Researcher: The target is thioredoxin from Bacteroidota, perhaps one domain of the protein, and the binder is an 85-residue minibinder.

Target sequence: MNSFETHIKGDKPVIVDFFAEWCGPCKMMPPILKEVKDKVGEKATVLKMDIDKNPAYARRYGVQSVPTLMIFRNGQVVWRTSGVTPAREIIRQLDQL

Starting binder sequence: MVTIEDLERALRKAQKYLARGDKPKARYYAERARRLLRQFVRQNGGFDPNDGPSGDVRRIWFALLFILADLDDDDDDDVDFEIID

Here is the predicted structure of the unmutated complex.
């Protein structure tokens, strides 16, 4: 079991940003994700995954646009959205878990 | 100048060799198609979901990714991701 799967199978929520380097709107996500991490601290793990480097994972989770954000908990996707998503919405979804 | 028709032709060629079971040629044409796709995006000033042709680019890109995912069954278990601290 690789380290990515170790993270998403835990009981702590994991936010994953699926991106590609050719994707202009994806570049707006890093500062948003940093804001989320600064506000939630150890309550959630925040990861980024380049789908061009991980095509099997893009296929496995049905990523059909970028950016795509998913929240994992206990190995399951508990929320997903496509497009640039503001920090306040991500935090709101985390609070509703 | 790379056009959407050039990208679709390259995608069809990759799909052709995948269907024939010729994995080396399928990979070659899929990766060639991805290089053409990146050139197309650069020529058009980037990729924006609100652009008229962005739907075709996204469709072609993900079709190529999924071909490459099928071809990479023997890849290392190294998963490349970044943790935001």
């Amino acid at each position: 079991m690789n380290s990515f799967e170790t993270h998403i199978k835990g009981d702590k929520p994991v936010i994953v940003d699926f991106f590609a380097e050719w994707c202009g709107p994806c570049k707006m996500m890093p500062p948003i994700l940093k804001e989320v991490k600064d506000k939630v601290g150890e309550k959630a793990t925040v990861l980024k995954m380049d789908i061009d480097k991980n095509p099997a994972y893009a296929r496995r989770y049905g990523v059909q646009s970028v950016p795509t954000l998913m929240i994992f908990r206990n190995g399951q996707v508990v929320w997903r959205t496509s497009g640039v998503t503001p920090a306040r919405e991500i935090i709101r979804q985390l609070d509703q878990l | 100048m790379v056009t959407i028709e050039d990208l679709e032709r390259a995608l069809r060629k990759a799909q052709k060799y995948l269907a024939r079971g010729d994995k080396p040629k399928a990979r070659y044409y899929a990766e060639r198609a991805r290089r053409l796709l990146r050139q197309f995006v650069r020529q058009n000033g980037g990729f924006d979901p609100n652009d008229g042709p962005s739907g075709d680019v996204r469709r072609i890109w993900f079709a190529l990714l999924f071909i490459l995912a099928d071809l990479d069954d023997d890849d290392d278990d190294d998963v490349d991701f970044e943790i935001i601290d």

Modeller: The structures are computed, not measured, and so is every effect on binding, judged by how a structure prediction model rates the interface.

Researcher: Trial 1 is E82R, in the binder's strand 1. What does reversing that charge do?

Modeller: It ranks about level with the parent sequence, which stays as it is. Glu82 pairs backbone to backbone with the target's Lys48, and Arg82 keeps that pairing. The likely reason for the small effect is that the contact doesn't use the side chain.

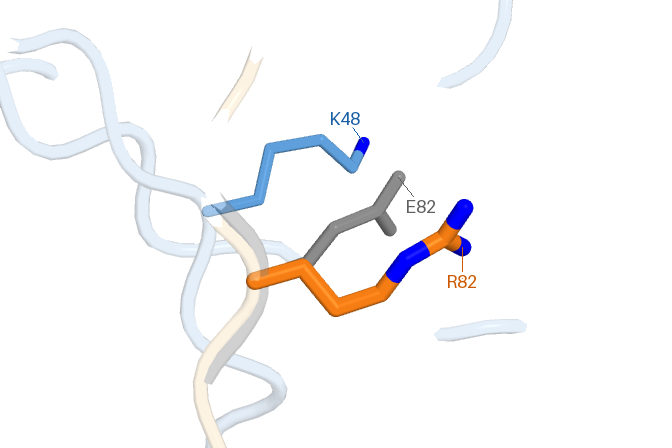
Close-up of E82R, with the old side chain gray, the new one orange and the target's Lys48 blue. Throughout, dashed lines are the polar contacts of just the one model drawn; the text follows the consensus of the predictions, so the two can differ.

Researcher: Trial 2 is E82D, which keeps the charge but shortens the side chain.

Modeller: No real change in predicted affinity, so the parent sequence stands. Asp82 makes the same backbone pairing with the target's Lys48, again suggesting that the side chain matters little here.

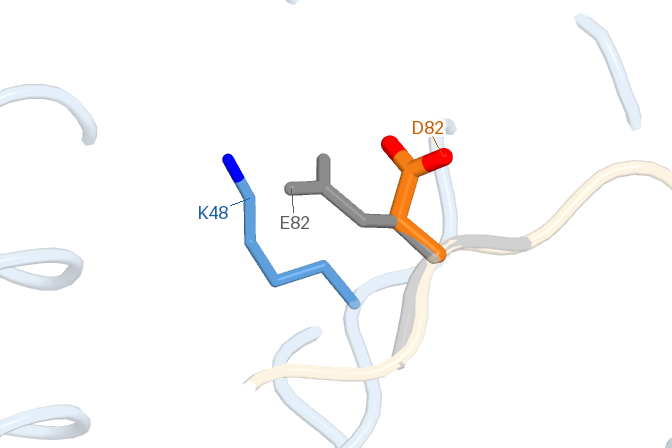
Close-up of E82D beside the target's Lys48.

Researcher: Trial 3 is F62L/L65F, two neighbors on helix 3 trading side chains. What becomes of them?

Modeller: The pair ranks far worse and is dropped. In the parent sequence, Phe62 packs against the target's Ile51, Val63, Gln64 and Ser65, while Leu65 packs against Ile51. The model gives no trustworthy placement for the new pair, so there are no new contacts to compare. Perhaps the exchanged sizes fit poorly, but the two swaps can't be separated.

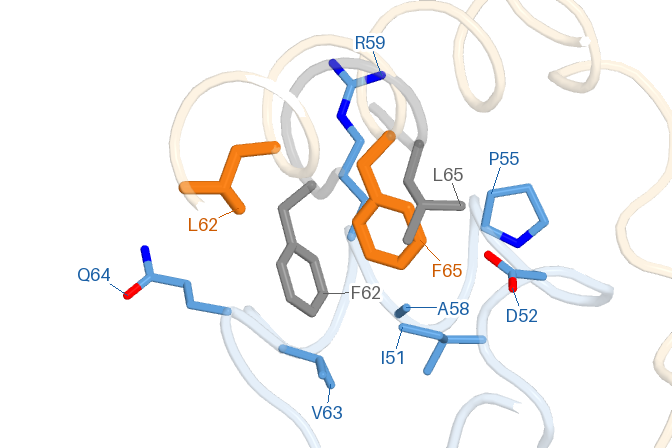
Close-up of F62L/L65F with the target's Ile51, Asp52, Pro55, Ala58, Arg59, Val63 and Gln64.

Researcher: Trial 4 is F66Y/F81I. One is on helix 3, the other in the loop before strand 1.

Modeller: Together they are expected to make a stronger binder, and both are carried forward. Phe66 packs on the target's Arg59; Tyr66 keeps that, adds Ala58, and its side chain hydrogen-bonds to the backbone of Val63. Ile81 still packs on the target's Ser3, Phe4 and Leu47 but gives up His7. Asp80 also loses its salt bridge with the target's Lys53. Tyrosine's added polar group may help, though neither swap is tested alone.

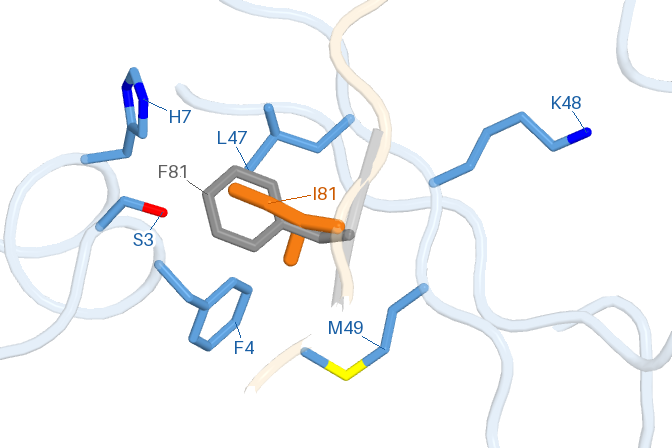
Close-up of F81I with the target's Ser3, Phe4, His7, Leu47, Lys48 and Met49.

Researcher: Trial 5 is A69G, further along helix 3. It removes a methyl group facing the target.

Modeller: It is computed to be favorable, so Gly69 joins the parent sequence. Ala69 packs on the target's Pro55 and Arg59, whereas Gly69 has only marginal contact with Pro55, Ala56 and Arg59. Less contact doesn't explain a gain; a smaller residue may relieve crowding, but the contacts don't show that.

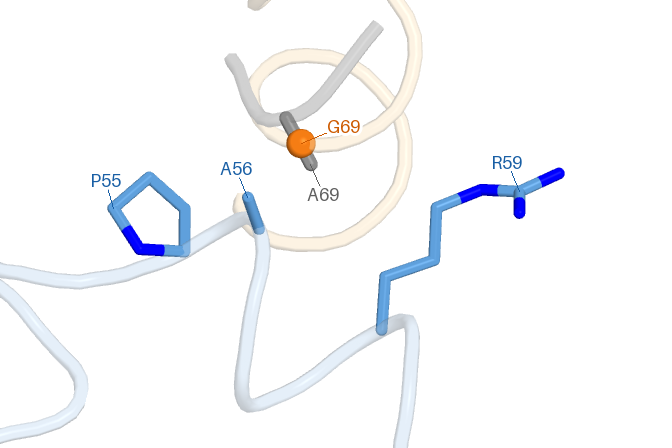
Close-up of A69G near the target's Pro55, Ala56 and Arg59.

Researcher: Trial 6 is W61F/I81F: a smaller aromatic on helix 3, and phenylalanine back at 81.

Modeller: This pair is inferior by the score, and the parent sequence is kept. Trp61 packs on the target's Ala20, Trp22, Ile51, Asp52 and Val66 and hydrogen-bonds to Asp52. Phe61 keeps only Trp22, Ile51 and Asp52, without the hydrogen bond. Phe81 does regain His7. Nearby, the binder's Leu37 loses its packing on the target's Trp22. Phenylalanine's smaller, nonpolar ring may be part of the cost, but the swaps came together.

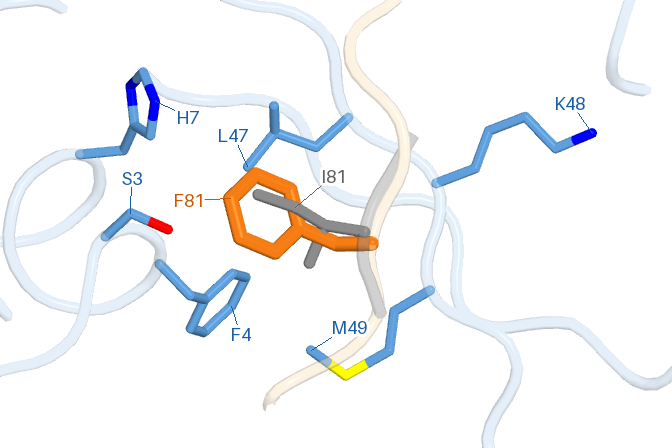
Close-up of I81F with the target's Ser3, Phe4, His7, Leu47, Lys48 and Met49.

Researcher: Trial 7 is Y66H/D76A, on helix 3 and in the loop after it.

Modeller: Predicted affinity falls, and neither swap is kept. Tyr66 packs on the target's Arg59 and Gly62 and hydrogen-bonds to the backbone of Val63; His66 keeps only the Arg59 packing. Asp76 has marginal contact with the target's Asn2, while Ala76 gains a backbone hydrogen bond to it. The lost contacts at 66 may outweigh that gain, though the trial can't prove it.

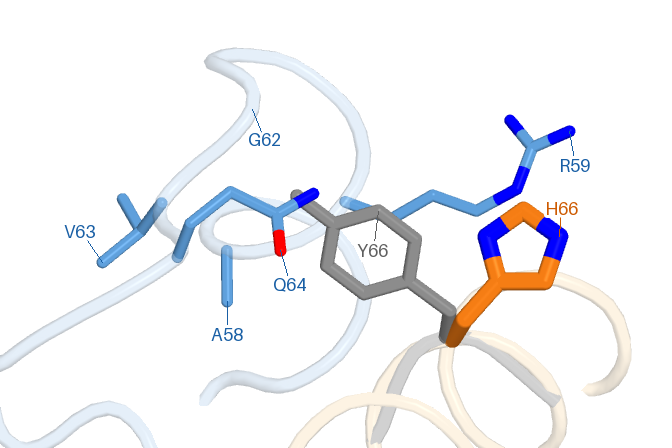
Close-up of Y66H with the target's Ala58, Arg59, Gly62, Val63 and Gln64.

Researcher: Trial 8 is W61M/D70E. Both are on helix 3, and the second keeps its negative charge.

Modeller: The result ranks far worse, so the parent sequence stays. Met61 packs only on the target's Trp22, losing the rest of tryptophan's contacts, including the hydrogen bond to Asp52. Glu70 keeps the salt bridge with the target's Arg59 but not the packing. The binder's Arg34 also loses its salt bridge with Asp52. Methionine lacks tryptophan's broad ring and polar group, a plausible but unisolated cause.

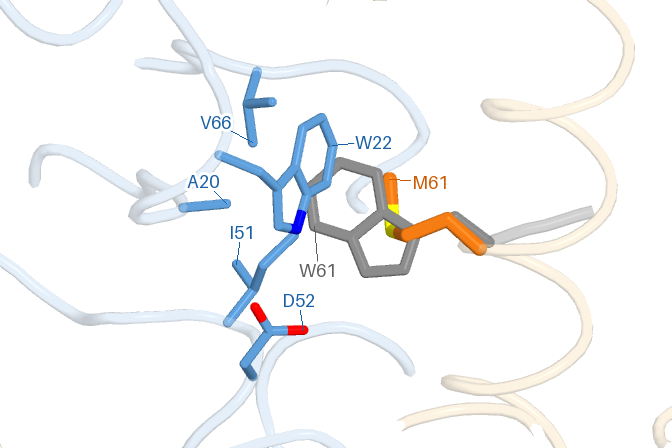
Close-up of W61M with the target's Ala20, Trp22, Ile51, Asp52 and Val66.

Researcher: Trial 9 is F47L/D76L, placing leucine in two separate loops.

Modeller: It is superior by the score, and both leucines are carried forward. Phe47 packs on the target's Trp22, which Leu47 only grazes. Asp76 has little contact, whereas Leu76 packs on the target's Ala56 and Tyr57. The binder's Asp48 now packs on Cys23, and its side chain hydrogen-bonds to the backbone of Gly24. A nonpolar side chain plausibly suits the surface near 76, but the credit is shared.

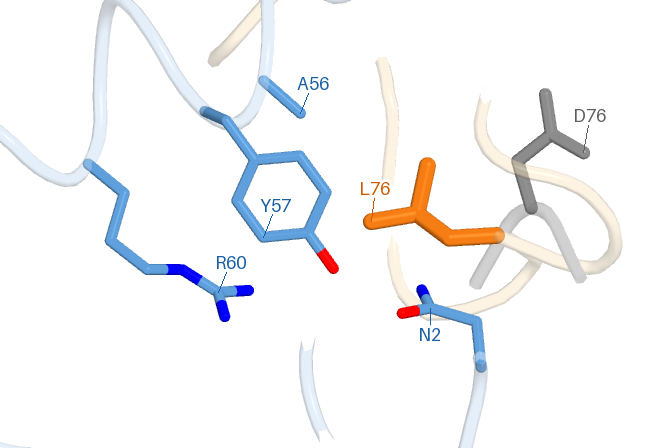
Close-up of D76L with the target's Asn2, Ala56, Tyr57 and Arg60.

Researcher: Trial 10 is F62M, alone on helix 3.

Modeller: It ranks about the same, and the parent sequence keeps Phe62. Phenylalanine packs on the target's Ile51, Val63, Gln64 and Ser65; Met62 packs only on Gln64. The contacts would suggest a loss, so they don't explain the level result.

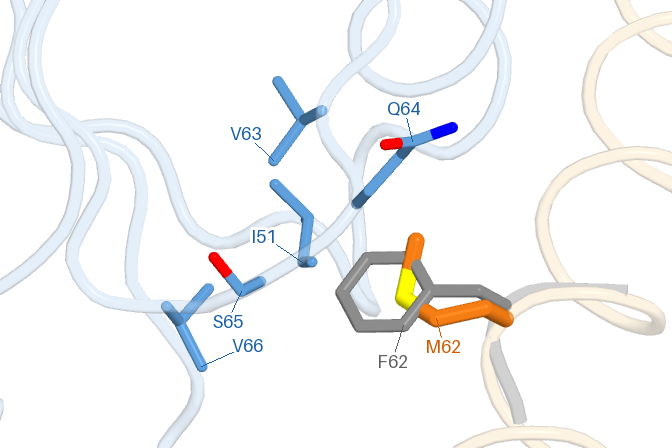
Close-up of F62M with the target's Ile51, Val63, Gln64, Ser65 and Val66.

Researcher: Trial 11 is L65R/D80E: a positive charge on helix 3 and a longer acid in the loop.

Modeller: The pair is computed to be strongly unfavorable and is rejected. Leu65 packs on the target's Ile51 and Pro55; Asp80 packs on Lys53 and makes a backbone hydrogen bond to Asn54. Neither replacement has a reliable predicted position. Arginine's charge may sit badly against Ile51 and Pro55, but D80E can't be cleared of blame.

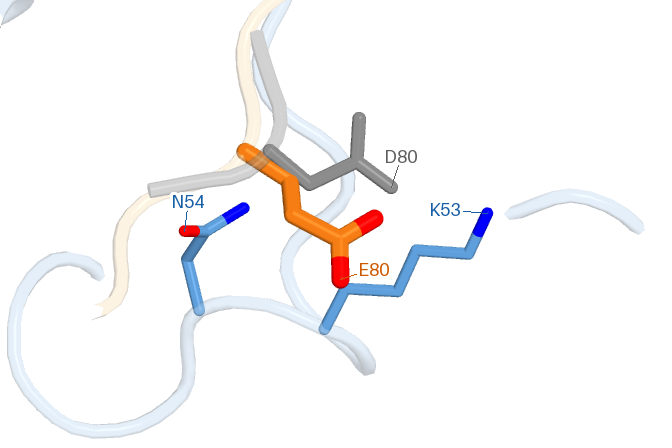
Close-up of D80E with the target's Lys53 and Asn54.

Researcher: Trial 12 is D72L/L76F, adding nonpolar bulk at the end of helix 3 and in the next loop.

Modeller: It ranks worse, and the parent sequence is unchanged. Leu72 has only marginal contact with the target's Pro55, much as Asp72 does with Pro55 and Ala56. Phe76 keeps Ala56 and Tyr57, adds Arg60, and makes a backbone hydrogen bond to Asn2. These contacts don't account for the drop.

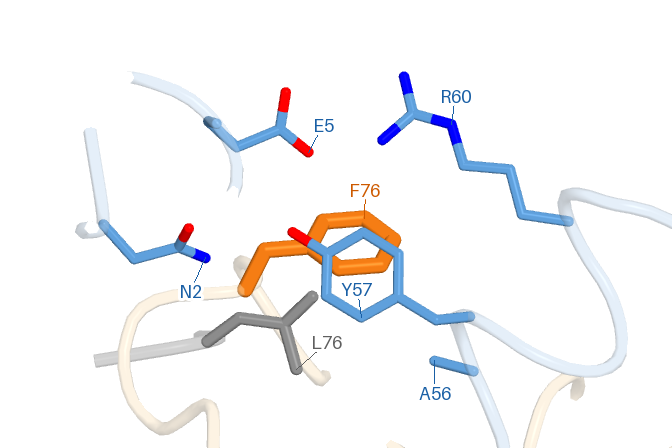
Close-up of L76F with the target's Asn2, Glu5, Ala56, Tyr57 and Arg60.

Researcher: Trial 13 is R58M/L65M, with two methionines on helix 3.

Modeller: This is expected to be a much weaker binder, so neither swap survives. Met58 gains packing on the target's Trp22, where Arg58 had only slight contact with Gln64. Met65 keeps Pro55 but loses Ile51. The binder's Asp48 also gives up its contacts with Cys23 and Gly24. The looser fit at 65 may contribute, but the swaps aren't separated.

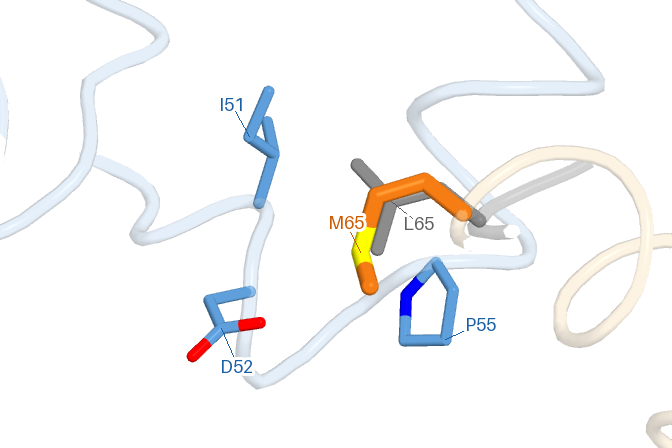
Close-up of L65M with the target's Ile51, Asp52 and Pro55.

Researcher: Trial 14 is G46D/I83V, in a loop and in strand 1.

Modeller: Predicted affinity rises, and both swaps enter the parent sequence. Neither Gly46 nor Asp46 has a steady contact with the target. Ile83 and Val83 both pack on the target's Leu47, so valine keeps the nonpolar contact with less bulk. The contacts don't explain the improvement.

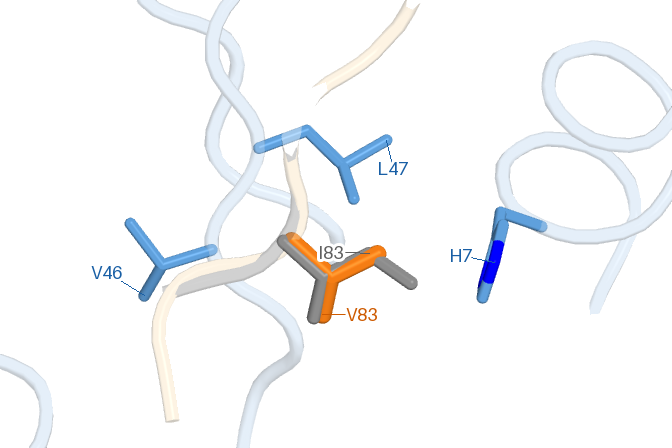
Close-up of I83V with the target's His7, Val46 and Leu47.

Researcher: Trial 15 is W61M/D80S. Methionine is at 61 again, this time with the acid at 80 removed.

Modeller: It ranks far worse and is set aside. Met61 again packs only on the target's Trp22. Ser80 keeps its packing on Lys53 and backbone hydrogen bond to Asn54 but, being uncharged, loses the salt bridge with Lys53. New contacts, including one between the binder's Asp46 and the target's Lys27, don't rescue the score. Met61 fails with two different partners, which points toward 61 without proving it.

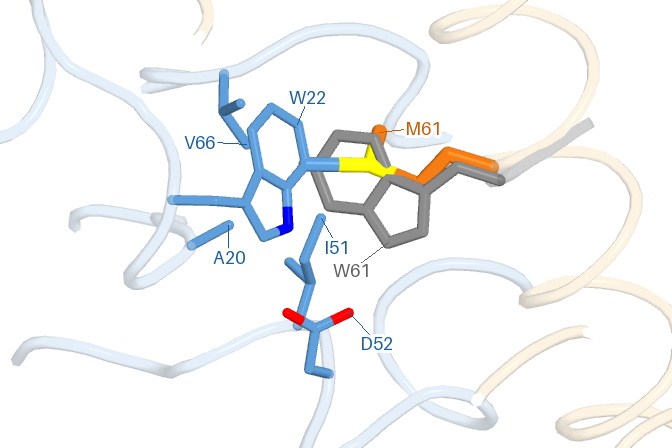
Close-up of W61M, in its pairing with D80S, with the target's Ala20, Trp22, Ile51, Asp52 and Val66.

Researcher: Trial 16 is L68Y, a single swap on helix 3 to a larger, more polar side chain.

Modeller: It is computed to be highly unfavorable, and Leu68 stays. Both residues pack on the target's Pro55, so the direct contact looks unchanged. Elsewhere, the binder's Arg34 loses its salt bridge and hydrogen bond with Asp52, and Val41 loses Trp22. Tyrosine's extra size may disturb the fit between helix and target.

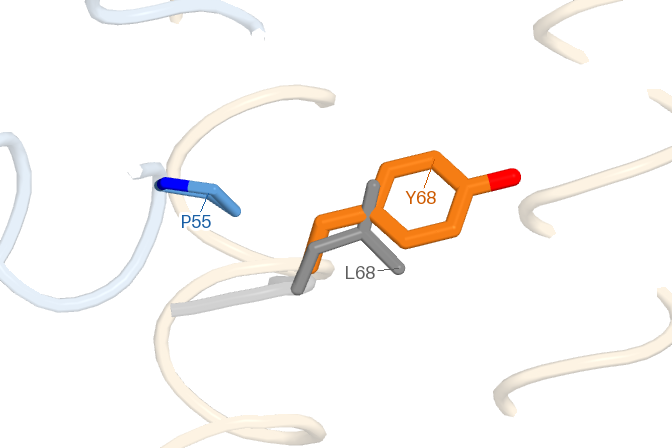
Close-up of L68Y with the target's Pro55.

Researcher: Trial 17 is L47Q/D70T, a polar residue in the loop and an uncharged one on helix 3.

Modeller: The pair ranks worse, leaving the parent sequence in place. Gln47 gains side-chain hydrogen bonds to the backbone of the target's Trp22 and Gly24 and packs on Cys23. But the binder's Asp48 loses its contacts with Cys23 and Gly24. Thr70 replaces a salt bridge with Arg59 by a hydrogen bond. Losing that charge pairing may hurt, though the effects can't be divided.

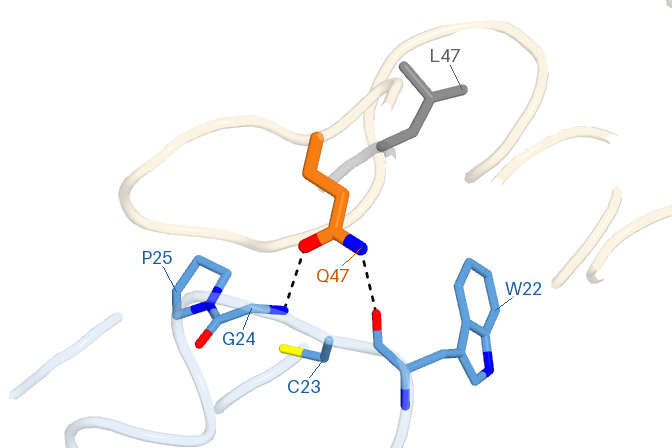
Close-up of L47Q, the old binder laid onto the new pose, with the target's Trp22, Cys23, Gly24 and Pro25.

Researcher: Trial 18 is L47I/V83W, a subtle change in the loop and a large one in strand 1.

Modeller: It is expected to bind less strongly and isn't adopted. Ile47, like Leu47, only grazes the target's Trp22. Trp83 packs on His7, Thr45 and Leu47, more than Val83 does. Meanwhile the binder's Pro49 loses Cys23, Asn50 loses Pro25 and Ile81 loses Ser3. Tryptophan's bulk may force those shifts, but L47I isn't ruled out.

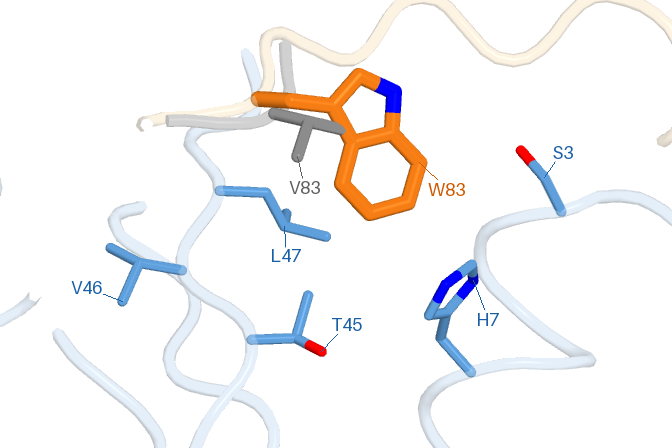
Close-up of V83W with the target's Ser3, His7, Thr45, Val46 and Leu47.

Researcher: Which design is best overall?

Modeller: The parent sequence set in trial 14. It ranks far better than the start and carries G46D/F47L/F66Y/A69G/D76L/F81I/I83V.

Best binder sequence: MVTIEDLERALRKAQKYLARGDKPKARYYAERARRLLRQFVRQNGDLDPNDGPSGDVRRIWFALLYILGDLDDDDLDDVDIEVID

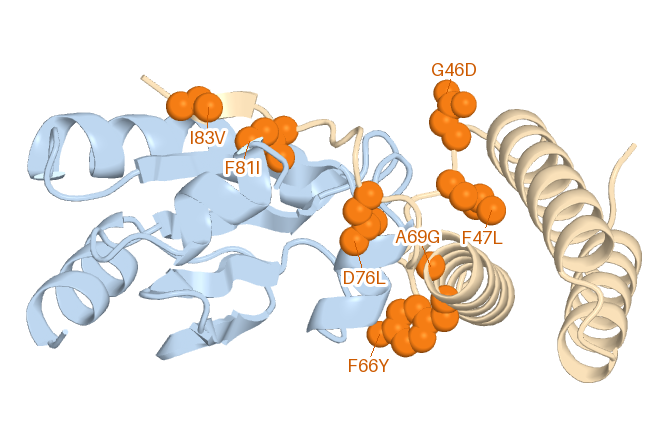
The whole final complex, target pale blue and binder pale orange, with the side chains that differ from the start as orange spheres.

Researcher: So what does this target want from a binder?

Modeller: The predictions favor a nonpolar helix 3 with polar groups at chosen points. Trp61 covers the target's Trp22 and Ile51 and reaches Asp52; phenylalanine and methionine there appear only in losing pairs. Leucine is favored at 65, where phenylalanine, arginine and methionine all sit in much poorer pairs, and at 68, where tyrosine alone is costly. Position 62 accepts methionine in place of phenylalanine.

Tyr66 looks better suited than histidine beside Arg59 and Val63, and Gly69 is favored over alanine. Acids fit opposite the target's basic residues: Asp70 facing Arg59 and Asp80 facing Lys53, although their replacements were never tested alone. On helix 2, Arg34 complements Asp52.

Along the edge strand, backbone pairing with Val46 and Lys48 does much of the work, so the side chain at 82 is free to vary. Modest nonpolar residues suit 76, 81 and 83: leucine, isoleucine and valine belong to winning pairs, while phenylalanine at 76 or 81 and tryptophan at 83 belong to losing ones. Leucine at 47 is likewise favored, with the same doubt. What to avoid is charge or misfitting bulk against the nonpolar patch, and counting on extra contacts alone: several trials gain them and still rank worse.